# Side-chain replacements in a minibinder against the DsbD N-terminal domain

The surface covered by the binder combined an exposed β-strand, the loops at either end of it, and a nearby loop containing glycine and leucine. It belonged to a Rhodanobacter protein annotated as containing the N-terminal domain of the thiol:disulfide interchange protein DsbD. The binder was a 74-residue miniprotein. All structures and changes in binding described here were computed from predicted interfaces, and none was measured.

Target sequence: MRRWVLALALLSPFAASAADVLDARDAFRLVGATRIDNGLVLTWAVAPGYAVYRDRIRVTAKLPGMVAGTPFLPEGTVAPDGLGGFAEEYLAPFTMRIPVAPVATGHVSVSIQGCHLLEPQVCFPPLTIDVPAEGMQAGFSPRG

Starting binder sequence: DPQKLLIIRKRDGRRELVVSDADGRNPQVLARDLPKVPNRGGMTIRDGYAYVQLRKDPDDPNSPPSASRRYRIR

The predicted pose of the binder on its target:
């Protein structure tokens, strides 16, 4: 109900230069995190006109052994990587699975990185989200 | 970790390559009069440099890459 805080965003001179570009948390949203016996199933929304780099997704945890293996990532779309090579990207919502120890507490840190593909083109730094080992319930906030 | 935005924007009809802090503060113009950059996978930051991948025909999204330019970030 407090909308006067939004006027403070005008303190940033770059709001105008990226006026049509979402913040990374809004462009790359974790919309679901479901605990299964031996893992976490994460669903990501990718805003239209944005791309997520498949090979830059990183998963870590502070608790040793909590991350039990390499994450399972679906195939993406091939695109130039900006360095003379190619990268795989997600241009639409996708689901990934993280192997997690069956009796685990705490959080898994998931890092994701992407760009806005149209003018003004913007490439974001990595966005890191902490995901509870038990997953997230219906009250999961869409505000990044 | 100083996280950075890498931006291609138009000013006075000319494209600029800009790097800034994640919140948009402390902008640094790395290049002016930049040619049109591909709309996918055309730019990245690596090891203190901003890289921009050009295309042989910037108006053709299927044109092969022509060159990669790099600009030091201070």
């Amino acid at each position: 109900m407090r909308r006067w805080v939004l006027a403070l965003a005008l303190l940033s001179p770059f709001a105008a230069s990226a006026a049509d570009v979402l913040d990374a948390r809004d462009a790359f949203r974790l919309v679901g995190a479901t605990r299964i016996d031996n893992g976490l199933v994460l669903t990501w929304a990718v805003a239209p006109g944005y791309a997520v780099y498949r090979d830059r997704i990183r998963v870590t945890a502070k608790l040793p052994g909590m991350v039990a293996g390499t994450p399972f990532l679906p195939e993406g779309t091939v695109a130039p990587d900006g360095l003379g090579g190619f990268a795989e990207e997600y241009l639409a919502p996708f689901t990934m699975r993280i192997p997690v120890a069956p009796v685990a507490t705490g959080h898994v840190s998931v890092s994701i990185q992407g760009c806005h593909l149209l003018e003004p083109q913007v490439c974001f730094p990595p966005l890191t989200i902490d995901v509870p080992a038990e997953g997230m319930q219906a009250g999961f906030s869409p505000r990044g | 970790d100083p996280q950075k935005l890498l931006i291609i924007r138009k000013r006075d009809g000319r494209r600029e390559l800009v790097v800034s802090d994640a919140d948009g503060r402390n902008p640094q113009v790395l290049a002016r009069d930049l040619p049109k950059v591909p709309n996918r996978g055309g730019m990245t930051i690596r090891d203190g440099y901003a890289y921009v991948q050009l295309r042989k025909d910037p108006d053709d999204p299927n044109s092969p890459p022509s060159a990669s330019r790099r600009y030091r970030i201070r």

In the starting model, binder Leu6 and Ile8 formed backbone hydrogen bonds with target Cys123 and Gln121, pairing the binder's first strand with the target. Each step was made on the best design up to that point, called the parent sequence, and compared with it.

## The binder's strands on and off the contact face

Step 1 introduced S20V in the binder's second strand, where Ser20 had no steady contact with the target. Binding was examined for this variant, and the predicted result was a large loss relative to the parent sequence, which was kept. The variant could not be placed reliably on the target. No lost contact explained this, although a branched side chain may have disturbed the binder's own fold.

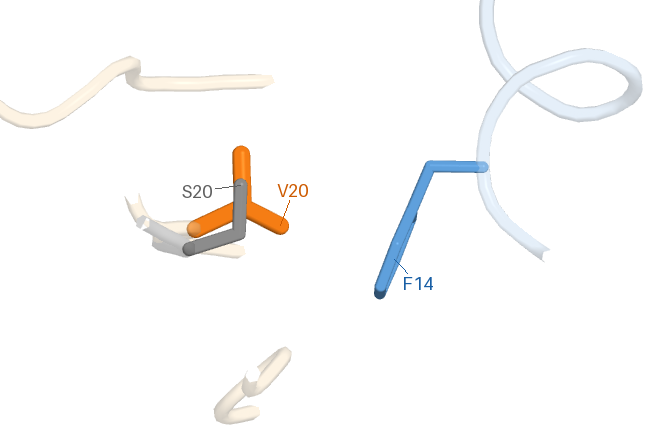
S20V, with the variant overlaid on the earlier pose and target Phe14 drawn; old side chains are gray, new ones orange and target residues blue. Each close-up shows one of several predicted models, with close polar atoms joined by dashes; the text counts only contacts that most of the models share.

Step 2 made S68Q in the sixth strand, where Ser68 hydrogen-bonded to the backbone of target Gly82. Compared with the parent sequence, the replacement produced much looser predicted binding and was dropped. The binding geometry became uncertain. Glutamine can also form hydrogen bonds, but it may have been too long for a site so close to the target backbone.

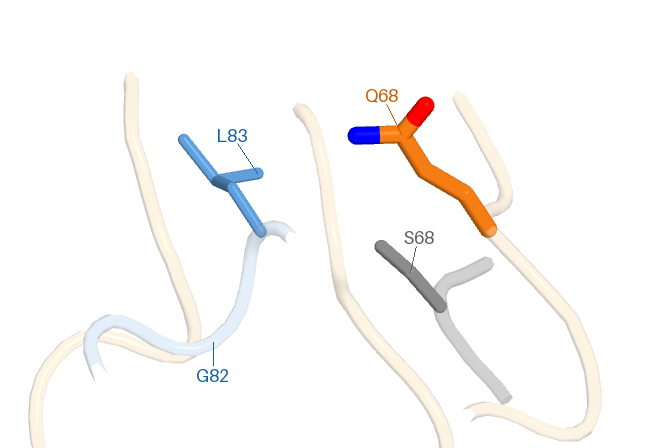
S68Q with target Gly82 and Leu83.

Step 3 tested M43W in the fourth strand, where Met43 lay against target Gln121, Val122 and Cys123. In comparison to the parent sequence, this binder showed a large loss of predicted affinity and was not retained. Trp43 touched the same residues, and contacts were even added elsewhere, including a backbone hydrogen bond between binder Gly42 and target Pro80. The contacts therefore did not explain the loss. One possibility was that the rigid indole fitted poorly beside the paired strands.

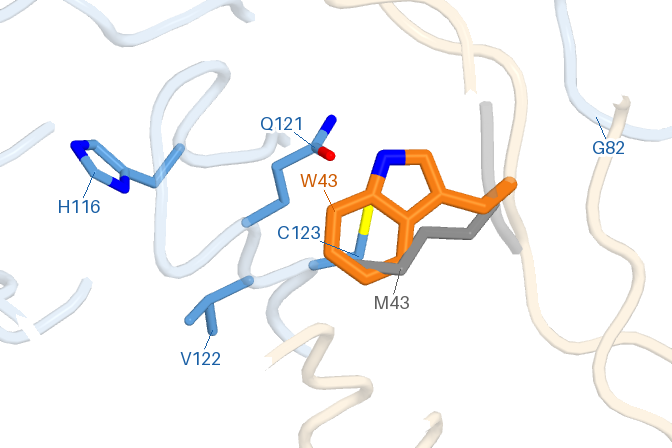
M43W with target Gly82, His116, Gln121, Val122 and Cys123.

## The target's Gly82–Leu83 loop and other sites

Step 4 evaluated Q53V in the binder's fifth strand, where Gln53 rested on target Gly82 and hydrogen-bonded to the backbone of Gly84. The variant was predicted to bind more strongly and became the parent sequence. Val53 kept the Gly82 contact without the hydrogen bond. Binder Asn39 gained contact with target Leu117 and binder Arg40 bonded to the backbone of target Thr77, while binder Thr44 and Arg46 lost their packing against target Leu83. A compact, strand-favoring side chain may have let the loop settle more closely against the binder.

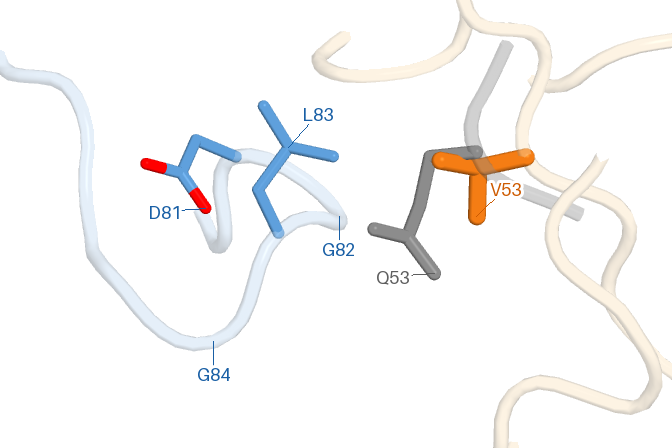
Q53V with target Asp81, Gly82, Leu83 and Gly84.

Step 5 combined R9E, N39T and M43I. Binder Arg9 had grazed target Pro120, Asn39 had packed against Leu117, and Met43 against Gln121, Val122 and Cys123. The computed result for binding was approximate parity with the parent sequence, which stayed in place. Glu9 only brushed target Ser17, Thr39 lightly touched Leu117 and Gln121, and Ile43 retained Gln121 and Cys123. Binder Thr44 and Arg46 regained target Leu83. The replacements may each have been neutral or may have offset one another.

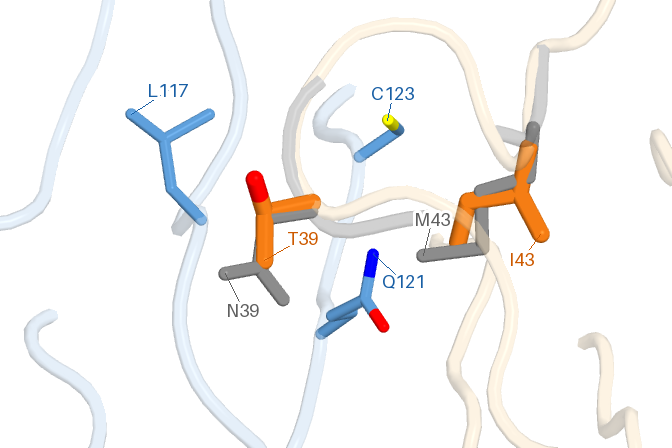
M43I and N39T with target Leu117, Gln121 and Cys123, the old binder overlaid on the new pose.

Step 6 made S68K, at a serine that by then had only marginal contact with target Gly82 and Leu83. The replacement produced looser modelled binding than the parent sequence and was discarded. Lys68 found no steady partner on the target. Together with S68Q, this suggested that the position had little use for a long polar side chain, charged or not.

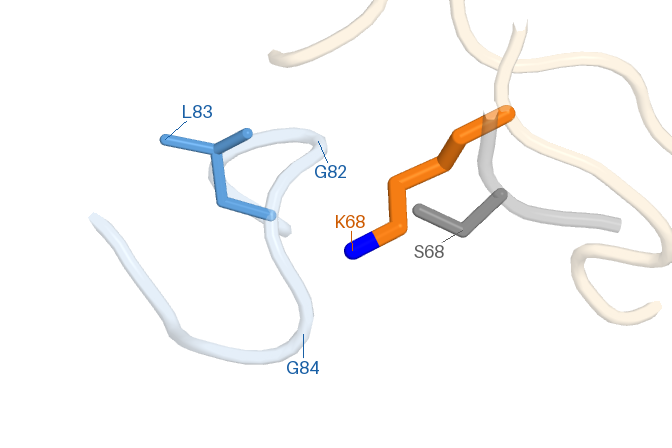
S68K with target Gly82, Leu83 and Gly84.

Step 7 introduced Y51I in the fifth strand, where Tyr51 packed against target Leu83. Relative to the parent sequence, this binder showed a gain in predicted affinity, and Y51I was carried forward alongside Q53V. Ile51 touched the same leucine, so no new partner accounted for the gain. The smaller aliphatic side chain plausibly fitted Leu83 more snugly than a ring bearing a hydroxyl group.

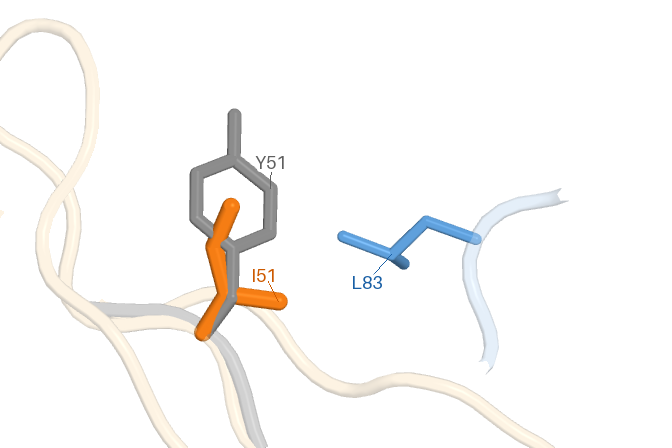
Y51I with target Leu83, the old binder overlaid on the new pose.

Step 8 evaluated R15Q, R25K and V53E together. Binder Arg15 had packed against target Glu119 and formed a salt bridge with it, loop residue Arg25 had no stable target contact, and Val53 lay on target Gly82 and Leu83. The variant was predicted to bind far more weakly than the parent sequence and was set aside. It had no well-defined position on the target. Removing the salt bridge and placing a carboxylate at a nonpolar contact were both plausible causes, but their effects could not be separated.

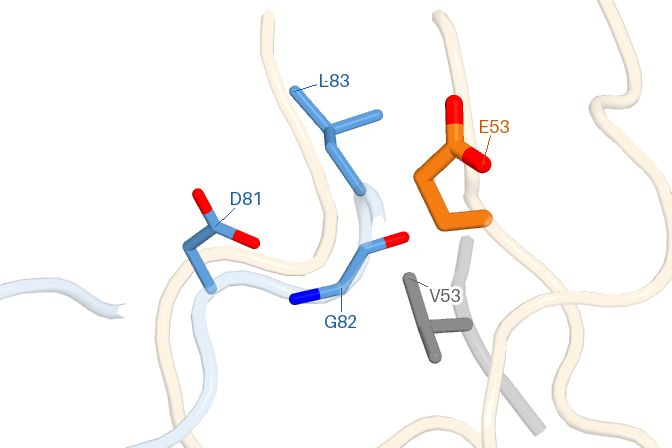
V53E with target Asp81, Gly82 and Leu83.

## The paired strands and the surface from Val78 to Leu83

Step 9 combined I7Y, M43I and N62Y. Binder Ile7 had packed against target Val122 and Met43 against Gln121, Val122 and Cys123, while Asn62, in a loop, had no steady contact. The predicted result for binding was a gain, and all three replacements entered the parent sequence. Tyr7 and Ile43 kept their predecessors' partners, and Tyr62 lay on target Pro80 and hydrogen-bonded to the backbone of Val78. Binder Leu5 also gained target Val122 and binder Val37 engaged target Gln121, while binder Asn39 lost target Leu117. The wider footprint may have helped, but no single replacement could be credited.

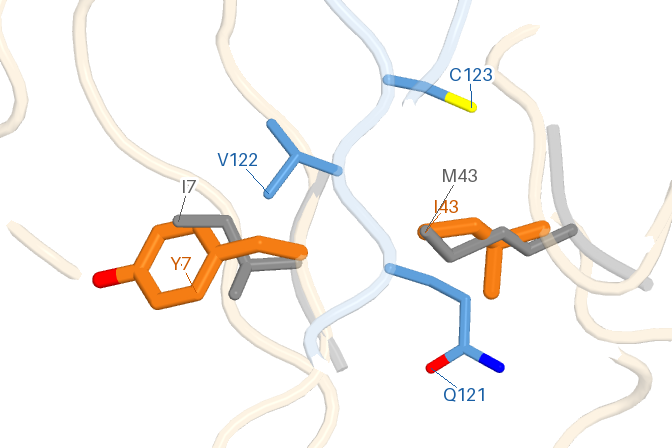
M43I and I7Y with target Gln121, Val122 and Cys123.

Step 10 made L5H in the first strand, where Leu5 sat against target Val122 and Phe124. Compared with the parent sequence, this produced much looser predicted binding and was not kept. The model no longer settled on a reliable arrangement of the complex. A polar imidazole was probably a poor partner for these hydrophobic side chains next to the strand pairing.

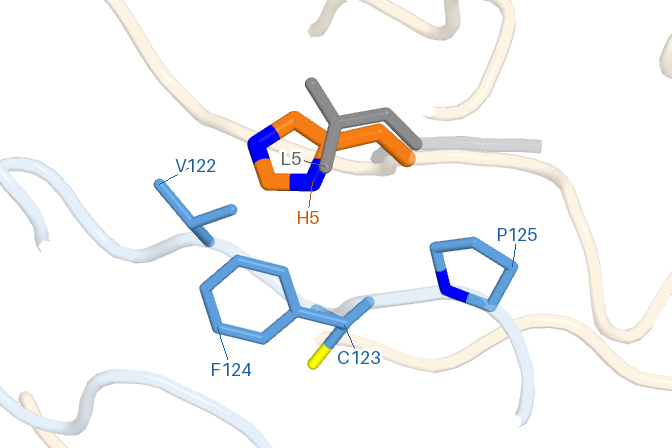
L5H with target Val122, Cys123, Phe124 and Pro125, the variant overlaid on the earlier pose.

Step 11 tested I51E, at the isoleucine that packed against target Leu83. This binder showed a large loss of computed affinity, leaving the parent sequence unchanged. Its placement on the target was uncertain. Tyrosine and isoleucine had both offered Leu83 a nonpolar surface, whereas glutamate would probably have had to shed water there without a compensating charge.

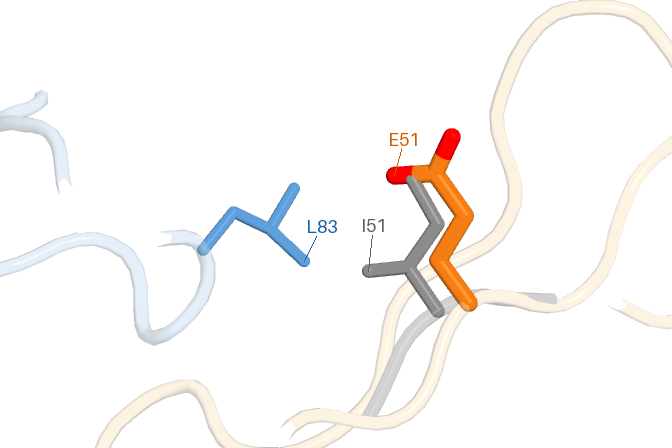
I51E with target Leu83.

Step 12 evaluated Y62F, removing the hydroxyl from the tyrosine that touched target Pro80 and bonded to the Val78 backbone. The variant was predicted to bind about as strongly as the parent sequence, and Tyr62 was retained. Phe62 lacked the hydrogen bond but packed against target Ala79 and Pro80. The bond thus appeared dispensable, perhaps because ring packing made up for it.

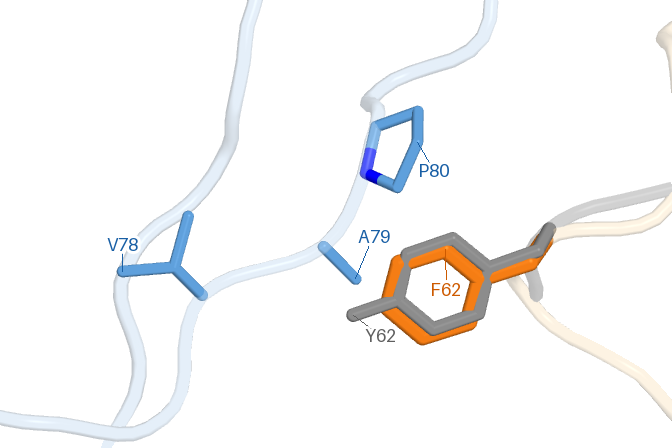
Y62F with target Val78, Ala79 and Pro80.

## Binder loops and the target's acidic side chains

Step 13 introduced R40E in a binder loop. Arg40 had formed a salt bridge with target Glu89, hydrogen-bonded to the Thr77 backbone, and packed against Thr77 and Leu117. The predicted result for binding was a large loss relative to the parent sequence, and the replacement was dropped. No dependable model of the complex emerged. Charge reversal probably turned attraction to Glu89 into repulsion.

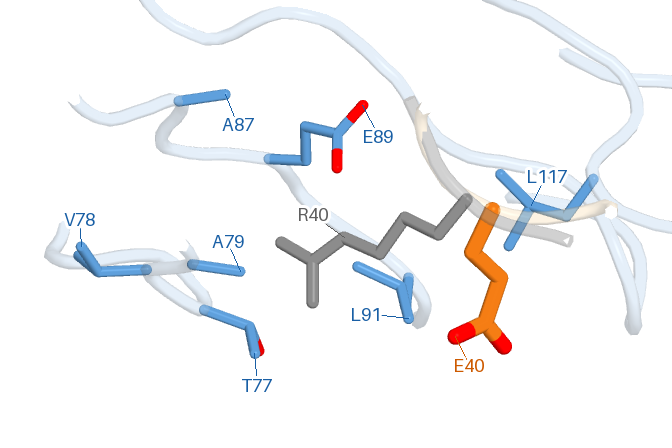
R40E with target Thr77, Glu89, Leu117 and their neighbors, the variant overlaid on the earlier pose.

Step 14 made R40Q, placing a neutral amide at the same site between target Thr77, Glu89 and Leu117. It produced much looser predicted binding than the parent sequence, so Arg40 stayed. Gln40 hydrogen-bonded to Glu89 and still touched Leu117, but the salt bridge and the Thr77 contacts were gone. Avoiding repulsion was apparently not enough, and the site seemed to need the charge and reach of arginine.

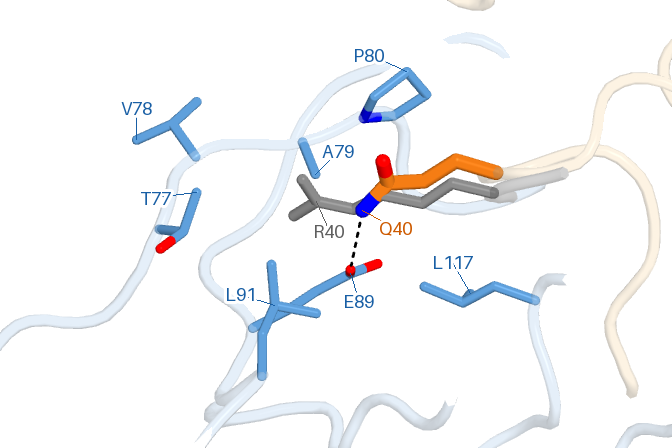
R40Q with target Thr77, Glu89, Leu117 and their neighbors.

Step 15 tested P38D in the same loop, where the backbone of Pro38 hydrogen-bonded to target Gln121. In comparison to the parent sequence, this binder showed a large loss of predicted affinity and was discarded. Asp38 preserved the backbone bond, but packing was lost between binder Val37 and target Gln121, binder Asn39 and target Leu118, and binder Ile43 and target Val122. Proline may have held the loop in a shape that supported these contacts.

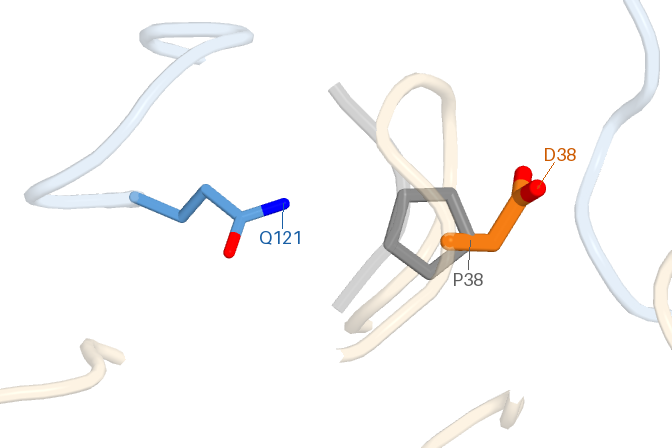
P38D with target Gln121.

Step 16 evaluated Y7I, K10H and P61F. Binder Tyr7 had packed against target Val122, Lys10 had formed a salt bridge with Glu119, and Pro61 had only skimmed Ala79 and Pro80. The variant was predicted to bind far more weakly than the parent sequence and was not adopted. Its binding mode could not be assigned with confidence. Earlier designs had accommodated Ile7, so the lost charge or the altered loop seemed a likelier cause, although none of the replacements was tested alone.

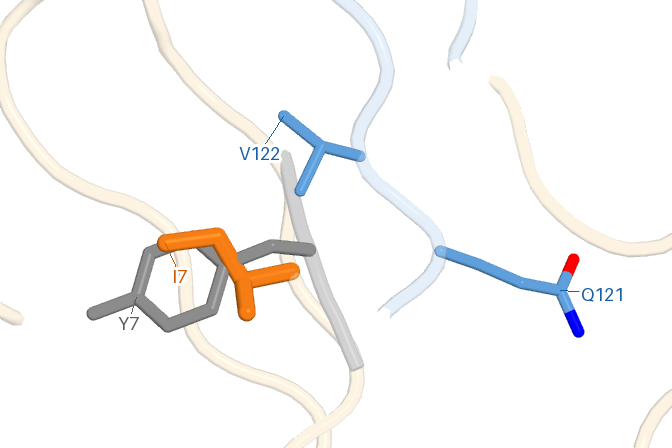
Y7I with target Gln121 and Val122.

## The resulting interface

The best design came from step 9 and carried I7Y, M43I, Y51I, Q53V and N62Y. It was predicted to bind far better than the starting design, with a confidently modelled interface.

Final binder sequence: DPQKLLYIRKRDGRRELVVSDADGRNPQVLARDLPKVPNRGGITIRDGYAIVVLRKDPDDPYSPPSASRRYRIR

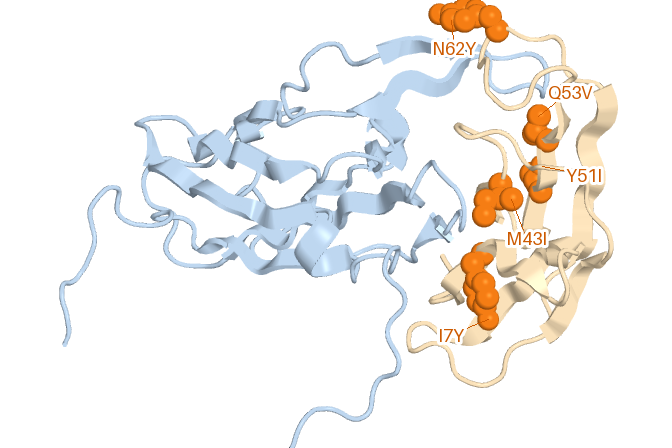
The final complex, with the target in pale blue, the binder in pale orange and side chains that differ from the start as orange spheres.

The predictions favored a binder whose backbone paired with target Gln121 and Cys123 through Leu6 and Ile8, flanked by largely nonpolar side chains. Binder Leu5 covered target Val122 and Phe124, Tyr7 met Val122, and position 43 accepted methionine or isoleucine. At target Gly82 and Leu83, the predictions favored compact aliphatic residues, namely binder Ile51 and Val53. Tyrosine and phenylalanine served about equally at binder position 62, over target Pro80.

Positive charge was favored opposite the target's glutamates. The clearest case was binder Arg40 at Glu89, in a loop that also preferred Pro38 to aspartate. Binder Lys10 and Arg15 both paired with Glu119, although each was replaced only in combination with other changes. The predictions argued against histidine at binder position 5, glutamate at 51, glutamate or glutamine at 40, tryptophan at 43 and long side chains at 68. They also disfavored valine at 20, where the original serine had no steady contact with the target.